Antibody recognition of a charged loop and helix on gacX

This site on the Rho GTPase-activating protein gacX of Dictyostelium discoideum posed a problem of mixed chemistry. A loop with exposed backbone placed an arginine beside nonpolar side chains, then ran into a helix bearing both positive and negative charge. A binder had to cover the nonpolar surface while compensating polar groups for the water they lost.

Target sequence: STVEEVNIPLFLHNGFKYIIQHGLGIEGIFRIAGTKDKVKQLQMQLDKGENIDYDASKVDPVDLADLMKIYFRELPDCLLQSDQYDHFISLLTLDRLGQIQKLRELVSSLRPENREMLKQLIWFLGRIAVNSTTNKMSEENLGLVWGPNLLWKGGKAVSTTDMMELMAGAGKIKLIVTLLIEEQEHVF

Starting antibody Fv: VH: QVQLVQSGAEVKKPGASVKVSCKASGYTFTDYAMHWVRQAPGQGLEWMGYIDPSDSYTKYNEKFKGKATMTSDTSASTAYMELSSLRSDDTAVYYCARDYGSWSGYFDYWGQGTTVTVSS VL: DIVMTQSPSTLSASVGDRVTITCKASQSISSYVAWYQQKPGKAPKLLISDASSLESGVPSRFSGSGSGTEFTLTISSLQPDDFATYFCQQYNSYPWTFGQGTKLEIK

Backbone model:
């Protein structure tokens, strides 16, 4: 059978590499805020289609971490696909083995480009979690931080009611992302 | 009705410790970072650090590392800040303040302040 | 650390006056500035974020402007309730820092 090749944006590919090289030891990476005007400048470069040479520009890995979160948050639809929100949340009613099996099914049903991007992101987050004794970012901490950037209900949250619904589900989304990181060898 | 209520004024001798509390109500305590800011007599405001109550992660202003310890008790919706090895220049009003949200870095609700006086 | 320098340190004014307080950052911080009002014995109260965005419930006589390194808070017609100390704060980069304050006194 033919294997379909699905690429992720170059800035993510190079960004993961850069953070692995320079950011695995940074306490609170993805949790602490970057320097806002520098993150805005990087975002403007990305929006113009410019390549960012992270090494030549000596980009702070914390600023790049914020840029990555912004990228996912600003997708037209969330990476895990908002029409799958209830299916993802419902897997938490199952025991661990059932959760893994259902998660595998849900991930395999994602659009190919979303599935490939998710696979690489989760692999990358696993690399950060392995260093959690230094960087203080366990699978659970990464799940908490990344959850709102990867899954939300019904498109973008723009109303008070939408924000309240997202807040009510935040603990559940954290658990789903945590499970993705912990069980990636069984899910992908 | 977001409200932050702090513990009462403290008078301490040099070398002692003090633990200030900040009880939150009117919102989901674990959804917002809690910051601590001090105001010494005749001086302005200084950001000391924050705690994320959801998992107890802390970030300190380097100036206060080793001096301040920030903790929280989610069951009581209460943040704490302990100051150790008190000196007279630790005399100040200490505020808890809620992050606006999403790591904004500015503060929409403040506690009433706790005066800590260190005198020999 | 980014130093925020306010001027003047003390300002005397009468009810009805237009007053302007300036805050200068030691380096460019785009628009990431907040302004607070503090009355004696009270906690600071947020007035403005993002240099010019008025917080809900703050009277429209308060306004903010500026970008880069220089920022202003303006009160267009001073009211008795406005006599207080005002602080700017940058939230562009850690550590967050405040200006030293401007005390607005009744003339």
């Amino acid at each position: 059978s033919t294997v379909e090749e699905v690429n992720i944006p170059l800035f993510l590919h190079n960004g993961f590499k850069y953070i692995i090289q320079h950011g695995l030891g940074i306490e609170g990476i993805f949790r602490i805020a970057g320097t806002k005007d520098k993150v805005k400048q990087l975002q403007m470069q990305l929006d113009k289609g410019e390549n960012i040479d992270y090494d030549a520009s000596k980009v702070d890995p914390v600023d790049l971490a914020d840029l990555m979160k912004i990228y996912f948050r600003e997708l037209p639809d969330c990476l895990l696909q908002s029409d799958q929100y209830d299916h993802f949340i419902s897997l938490l009613t199952l025991d661990r083995l059932g959760q893994i099996q259902k998660l595998r099914e849900l991930v395999s049903s994602l659009r190919p480009e979303n599935r490939e991007m998710l696979k690489q992101l989760i692999w990358f987050l696993g690399r950060i979690a392995v260093n959690s004794t230094t960087n203080k970012m366990s699978e659970e901490n990464l799940g908490l931080v990344w959850g709102p950037n990867l899954l939300w209900k019904g498109g973008k949250a723009v109303s008070t009611t939408d924000m309240m619904e997202l807040m009510a589900g935040a603990g559940k989304i954290k658990l789903i992302v945590t499970l993705l990181i912990e069980e990636q060898e069984h899910v992908f | 009705q977001v409200q932050l209520v702090q513990s009462g004024a403290e008078v301490k001798k040099p070398g002692a410790s003090v633990k200030v509390s900040c009880k939150a109500s009117g919102y989901t305590f674990t959804d917002y970072a809690m910051h601590w800011v001090r105001q010494a007599p005749g001086q302005g405001l200084e950001w000391m650090g924050y705690i994320d109550p959801s998992d107890s992660y802390t970030k300190y202003n380097e100036k206060f590392k080793g001096k301040a310890t920030m903790t929280s008790d989610t069951s009581a919706s209460t943040a704490y800040m302990e100051l150790s090895s008190l000196r007279s220049d630790d005399t100040a009003v200490y505020y808890c303040a809620r992050d606006y949200g999403s790591w904004s870095g500015y503060f929409d609700y403040w506690g009433q302040g706790t005066t800590v006086t260190v005198s020999s | 650390d980014i130093v925020m320098t306010q001027s003047p340190s003390t300002l005397s004014a009468s009810v009805g006056d237009r007053v302007t307080i300036t805050c200068k950052a030691s380096q460019s911080i785009s628009s990431y500035v907040a302004w607070y009002q503090q009355k004696p014995g009270k906690a600071p109260k947020l007035l403005i974020s993002d240099a010019s965005s008025l917080e809900s419930g703050v009277p429209s006589r308060f306004s903010g402007s500026g970008s880069g390194t220089e920022f202003t808070l303006t009160i267009s017609s001073l009211q008795p309730d406005d006599f207080a100390t005002y602080f700017c704060q940058q939230y562009n980069s850690y550590p967050w820092t405040f200006g030293q304050g401007t005390k607005l006194e009744i003339k």

Numbering is sequential along each chain; antibody residues are marked VH or VL, and unmarked residues belong to the target. All structures and outcomes were predicted by a model, and none was tested experimentally.

At the start, VH Asp52 and VH Asp55 formed salt bridges with Arg31 in the target loop, and VH Tyr57 and VH Trp103 lay against the same arginine. VL Tyr32 and the stretch from VL Tyr91 to VL Tyr94 met Ala33, Thr35 and the helical Lys36 and Asp37. Each trial was compared with the parent sequence, the best design up to that point.

1. VL Ser30→Trp + VL Tyr32→Glu + VL Tyr91→Trp came out far behind in the prediction. Both tyrosines had rested against Lys36, VL Tyr91 also bonding to it through its backbone, while the serine had grazed Asp37 and Lys40. The variant could not be placed reliably. Crowding by the tryptophans or repulsion between the glutamate and Asp37 may have contributed.

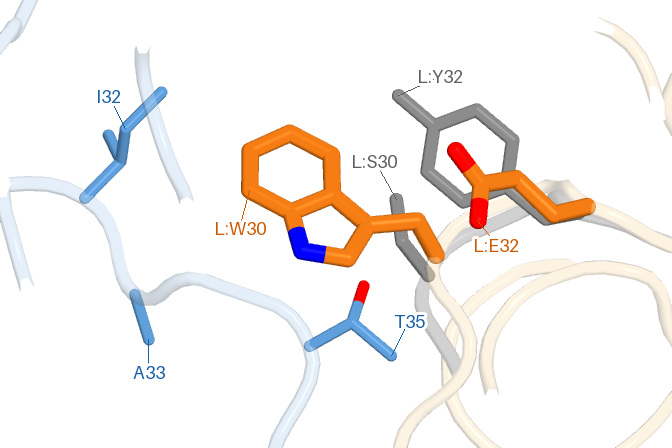
VL Ser30→Trp + VL Tyr32→Glu near Ile32, Ala33 and Thr35, with the old binder laid onto the new pose (old side chains gray, new ones orange, target residues blue). Dashes in these pictures mark polar contacts in a single prediction; some don't hold up in repeat predictions, and the text doesn't count them.

2. VH Tyr57→Trp + VL Tyr32→Gln + VL Asn92→Leu also fell far behind. VH Tyr57 had covered Gly28, Arg31 and Ile32, and both VL residues had engaged Lys36 and Asp37. Leucine cannot reproduce the side-chain hydrogen bonds of asparagine, a plausible cost, although no dependable pose emerged to confirm it.

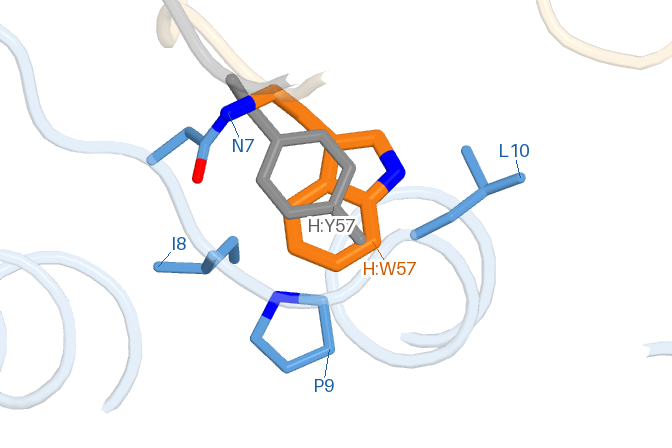
VH Tyr57→Trp with Asn7, Ile8, Pro9 and Leu10, the old binder overlaid on the new pose.

3. VH Asp99→Val + VH Gly101→Asp + VH Ser102→Tyr came out ahead in the prediction and became the parent sequence. None of these CDR-H3 positions had held a steady contact, and only the tyrosine gained one, a hydrogen bond to the Arg31 backbone. Neighbouring VH Trp103 now reached Lys69, Ile70 and Arg73. These gains apparently outweighed contacts lost elsewhere with Gly28, Ile32 and Lys36.

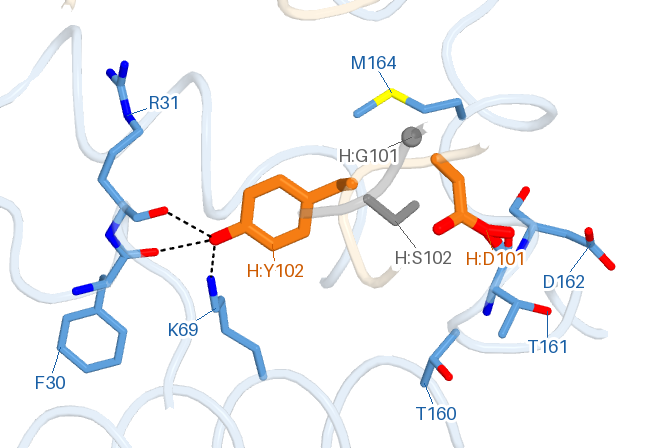
VH Ser102→Tyr + VH Gly101→Asp, shown with Phe30, Arg31, Lys69 and Met164.

4. With VH Tyr102→Leu + VH Ser104→Glu, the design came out behind. Leucine, whose side chain cannot hydrogen-bond, lost the link to the Arg31 backbone, and VH Trp103 left Ile70. The glutamate only brushed Lys36, as the serine had, so no salt bridge formed to offset those losses.

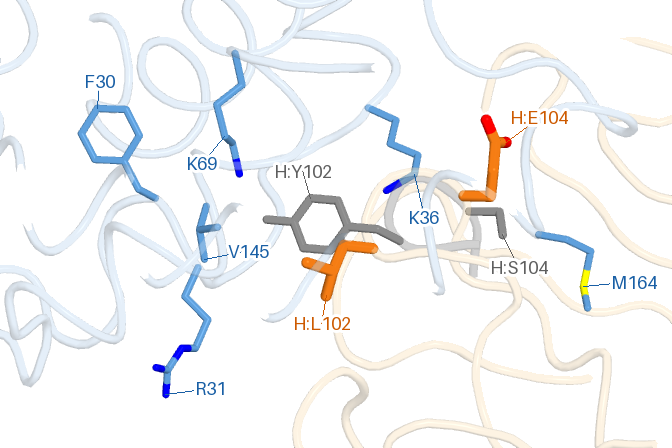
VH Tyr102→Leu + VH Ser104→Glu, shown with Phe30, Arg31, Lys36 and Lys69.

5. VH Lys59→Tyr + VH Tyr102→Ser + VH Gly105→Ala finished about level with the parent sequence, which was retained. In a shifted pose, VH Tyr59 settled against Ile32, which the lysine had scarcely reached, and the alanine grazed Lys36. The serine gave up the Arg31 backbone bond, and VH Trp103 left Lys69 and Ile70. Gains and losses may have cancelled.

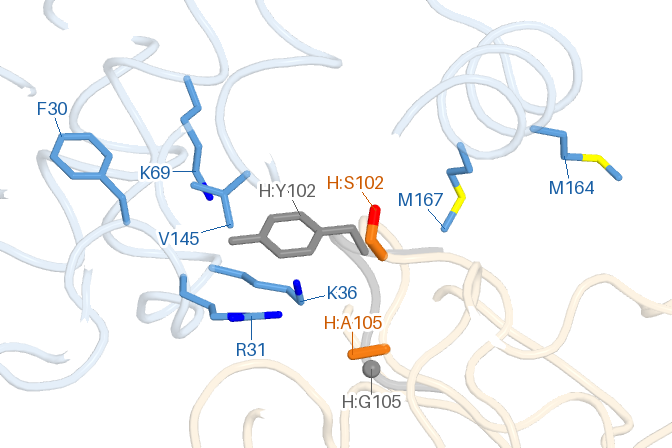
VH Tyr102→Ser + VH Gly105→Ala, shown with Arg31, Lys36, Lys69 and Met167.

6. VH Ala33→Tyr + VH Tyr50→Trp + VH Lys59→Tyr + VH Ser104→Glu came out far ahead in the prediction and was carried forward. Where contact had been faint or absent, VH Tyr33 lay against Arg31 and bonded to its backbone, VH Trp50 covered Arg31 and Ile32, and VH Tyr59 met Ile32. VH Tyr57 gained a hydrogen bond to Glu27, while VH Glu104 made no steady contact. Aromatic rings suit both the flat guanidinium of arginine and the hydrocarbon of isoleucine, so fuller enclosure of the loop probably helped, though no replacement was isolated.

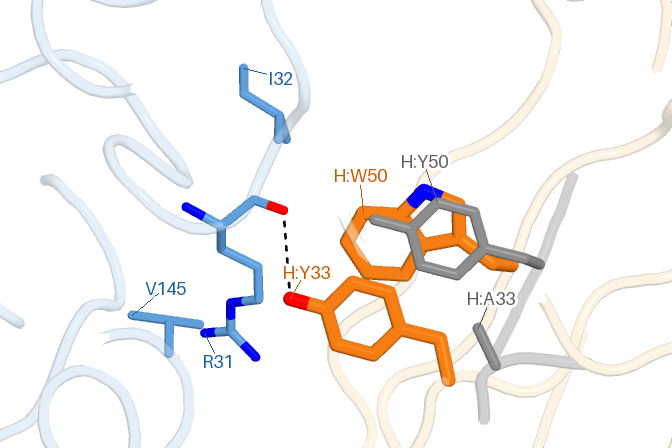
VH Tyr50→Trp + VH Ala33→Tyr, shown with Arg31, Ile32 and Val145.

7. VH Asp31→Lys + VH Val99→Gly + VH Tyr102→Ser + VH Glu104→Asp + VH Gly105→Ala moved ahead and was adopted. The pose shifted, and VH Tyr57 gained a bond to the Krebs-free backbone of Lys136 and contact with Met137 and Asn141. VH Ser102 bonded to the Arg31 backbone, replacing the tyrosine's Phe30 backbone bond and broad packing across the loop. VH Lys31 only grazed Met167, whereas the aspartate had engaged Leu144 and Gly171; the other replaced positions stayed out of steady contact. Since VH Tyr33 and VH Trp50 also released Arg31, the contacts explained the gain only partly.

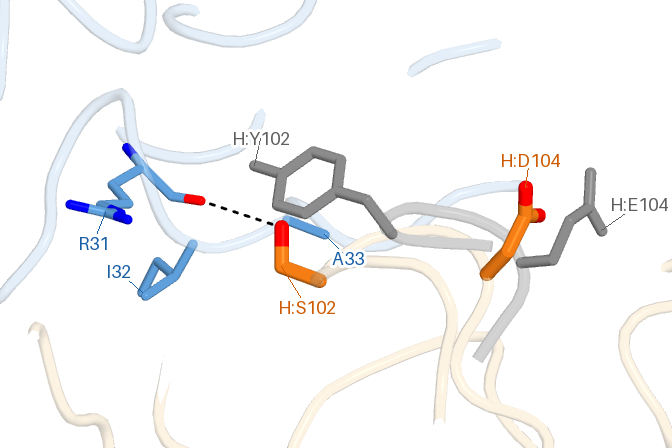
VH Tyr102→Ser + VH Glu104→Asp with Arg31, Ile32 and Ala33, the old binder overlaid on the new pose.

8. The prediction put VH Lys31→Gly + VH Tyr100→Thr behind the parent sequence. The first position still grazed Met167, and the second still lacked a steady partner. However, VH Tyr57 exchanged its hold on Lys136 and Met137 for a bond to the Gly28 backbone, suggesting an indirect cost through loop positioning.

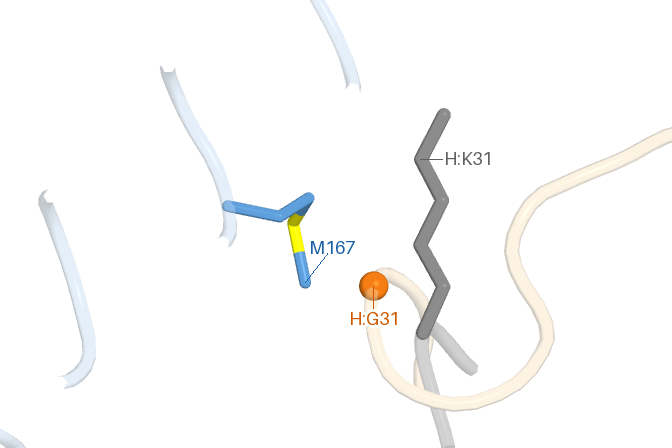
VH Lys31→Gly beside Met167.

9. VH Lys31→Ser + VH Ser102→Asp + VH Ala105→Ser came out slightly behind. The aspartate bonded to the backbone of Ala33 instead of Arg31, and neither new serine added a contact. VL Tyr94 left Ile32, while VL Tyr32 gained a bond to Lys40. These modest exchanges did not identify a cause.

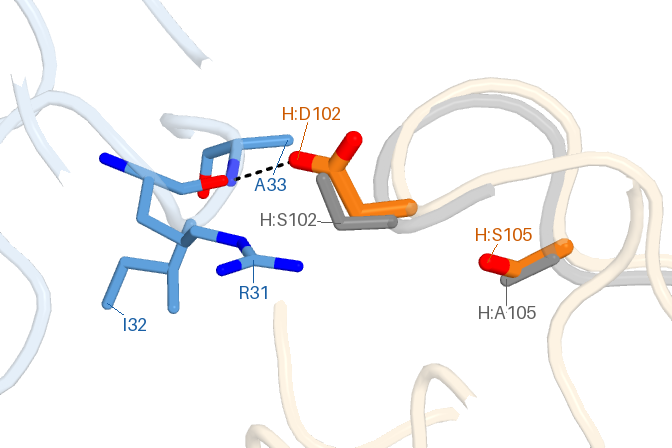
VH Ser102→Asp + VH Ala105→Ser, shown with Arg31, Ile32 and Ala33.

10. VH Lys31→Ser + VH Ser102→Asp + VL Ser31→Asp left the prediction essentially unchanged and was not kept. VH Asp102 again traded the Arg31 bond for one to Ala33, but also lay against Ile32 and Ala33 and bonded through its own backbone to Lys36. The other new residues made no steady contact. Either small polar side chain therefore seemed acceptable beside the target loop.

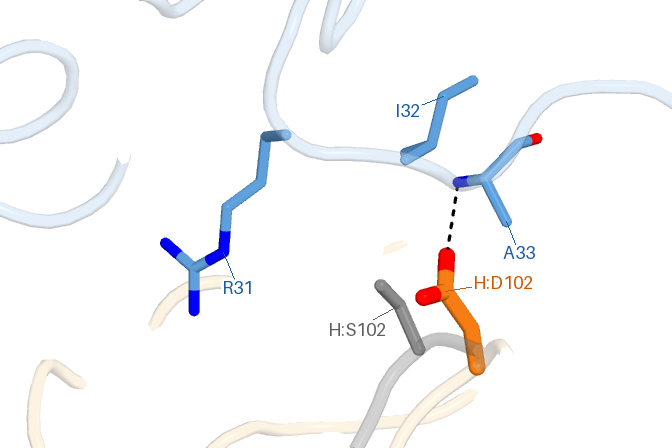
VH Ser102→Asp beside Arg31, Ile32 and Ala33.

11. VH Trp103→Tyr alone came out level, and tryptophan stayed. Both residues contacted Asp66 and bonded through their backbone to Lys36. Tyrosine leaned on Ala33 instead of Lys36 and added hydrogen bonds to Asp66 and Lys69, while VL Asn92 lost a bond to Asp37. The new bonds may have done little more than repay the cost of displacing water from charged groups.

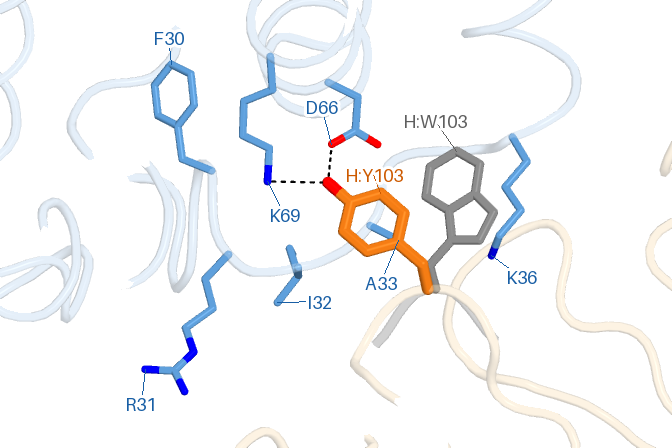
VH Trp103→Tyr among Ala33, Lys36, Asp66 and Lys69.

12. VH Lys31→Ser + VH Asp101→Gly + VH Asp104→Glu fell behind in the prediction. None of these positions did more than graze the target, before or after. Yet hydrogen bonds disappeared from VH Tyr57 to Lys136, VH Ser102 to Arg31 and VH Trp103 to Lys36. The replacements may have altered the CDR-H3 shape that supported this arrangement.

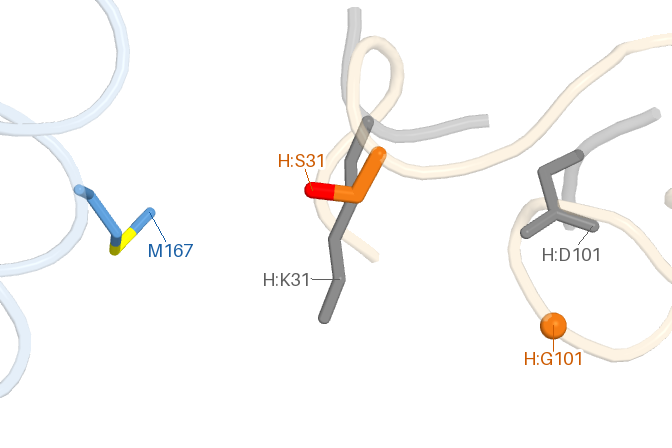
VH Lys31→Ser + VH Asp101→Gly, shown with Met167.

13. VL Gln27→Glu + VL Ser28→Asn + VL Ser30→Asp came out ahead and became the parent sequence. The serines had only skimmed the target helix. Now VL Asn28 rested against Asp37 and hydrogen-bonded to it, and VL Asp30 formed a salt bridge with Lys40; VL Glu27 found no steady partner. Pairing a neutral donor with the acid and a carboxylate with the lysine probably accounted for the gain.

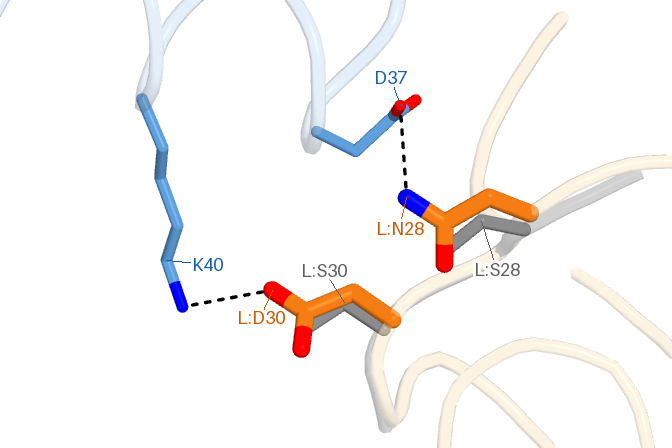
VL Ser30→Asp + VL Ser28→Asn beside Asp37 and Lys40.

14. VH Trp103→Tyr + VL Glu55→Gln roughly tied with the parent sequence and was set aside. Tyrosine preserved the packing and backbone bond at Lys36 but exchanged Val39 and Asp66 for Ala33, apparently an even trade. The VL position made no steady contact in either form.

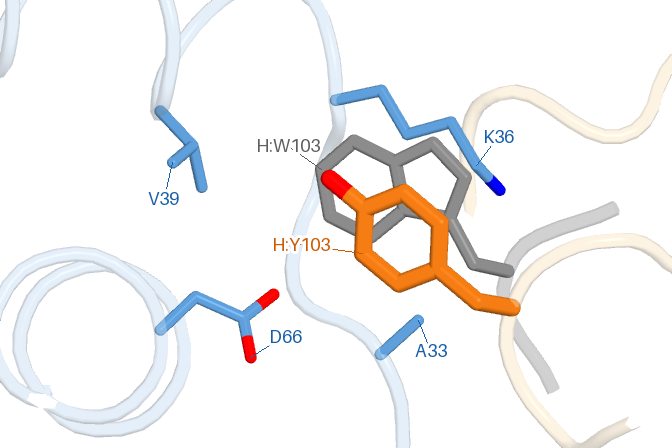
VH Trp103→Tyr among Ala33, Lys36, Val39 and Asp66.

15. Made alone in this parent sequence, VH Trp103→Tyr again finished level and was not adopted. It lost Val39, gained Ala33 and hydrogen-bonded to Asp66 and Lys69. What both residues shared, an aromatic ring and the backbone bond to Lys36, seemed to matter more than the added polar contacts.

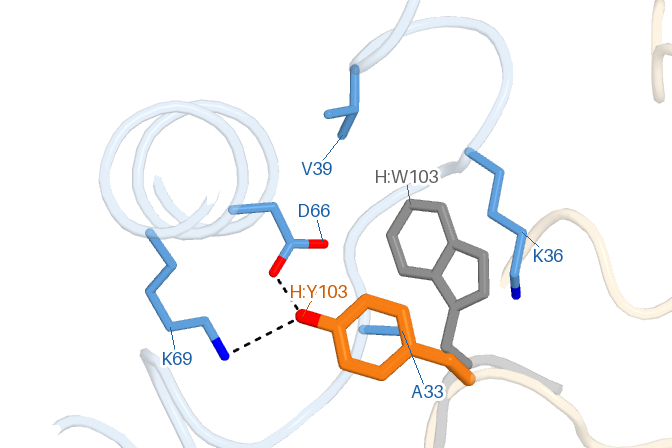
VH Trp103→Tyr, shown with Ala33, Lys36, Val39, Asp66 and Lys69.

16. VH Lys31→Ser made no appreciable difference to the prediction, and lysine remained. Each side chain only brushed Met167, which suggested that neither length nor positive charge was needed at this peripheral position.

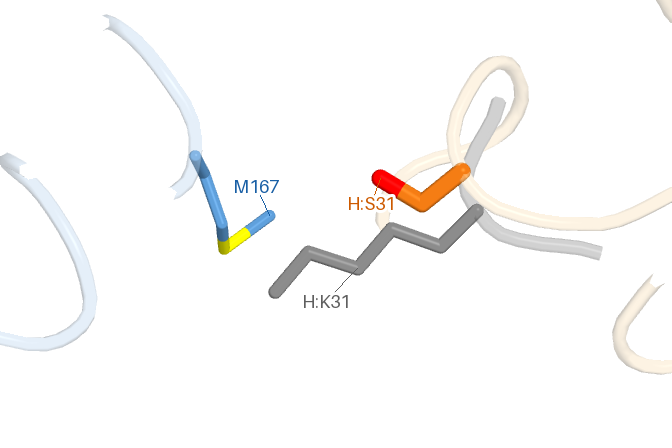
VH Lys31→Ser beside Met167.

17. VH Tyr57→Pro + VL Tyr94→Leu + VL Trp96→Glu came out far behind in the prediction. VH Tyr57 had spanned Arg31, Lys136, Met137 and Asn141, VL Tyr94 had covered Ile32 and Ala33, and VL Trp96 had lightly touched Lys36. No trustworthy pose resulted. Loss of aromatic surface or backbone strain from proline could have contributed, but the effects were inseparable.

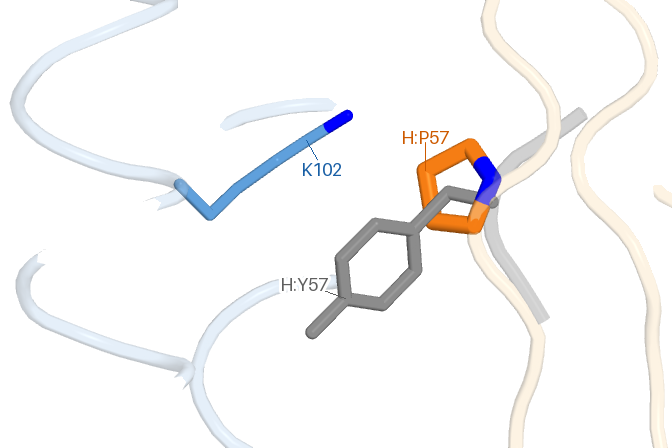
VH Tyr57→Pro with target Lys102, the old binder overlaid on the new pose.

The best design was that of trial 13, which also inherited the net replacements of trials 3, 6 and 7. It came out far ahead of the start, with a confidently predicted interface.

Final sequence: VH: QVQLVQSGAEVKKPGASVKVSCKASGYTFTKYYMHWVRQAPGQGLEWMGWIDPSDSYTYYNEKFKGKATMTSDTSASTAYMELSSLRSDDTAVYYCARGYDSWDAYFDYWGQGTTVTVSS VL: DIVMTQSPSTLSASVGDRVTITCKASENIDSYVAWYQQKPGKAPKLLISDASSLESGVPSRFSGSGSGTEFTLTISSLQPDDFATYFCQQYNSYPWTFGQGTKLEIK

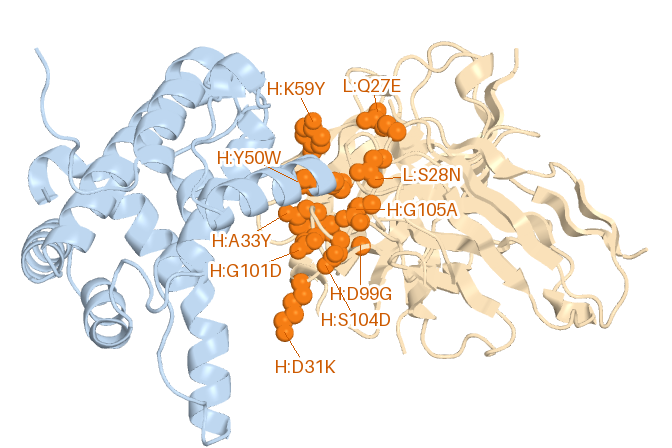
The final complex, with the target pale blue, the binder pale orange and side chains that differ from the start as orange spheres.

Overall, the predictions favored complementary charges set among aromatic side chains. At the target loop, this meant carboxylates at VH Asp52 and VH Asp55 for Arg31, the framework amine of VH Lys65 for Glu27, and the rings of VH Tyr59 and VL Tyr94 over Ile32, with VH Tyr57 reaching from Arg31 to Lys136 and Met137. In CDR-H3, they favored a hydrogen-bonding residue at VH position 102 and accepted tryptophan or tyrosine at VH position 103. At the helix, the preferred arrangement placed VL Tyr32 and the VL Tyr91 backbone at Lys36, the amides of VL Asn28 and VL Asn92 at Asp37, and VL Asp30 opposite Lys40.

The predictions disfavored combinations that replaced VH Tyr57 or the VL tyrosines and asparagine at the centre of the interface. They also cautioned against sets that introduced leucine at VH position 102 or shortened VH Tyr100 or VH Asp101, which may have supported the interface without steadily touching the target.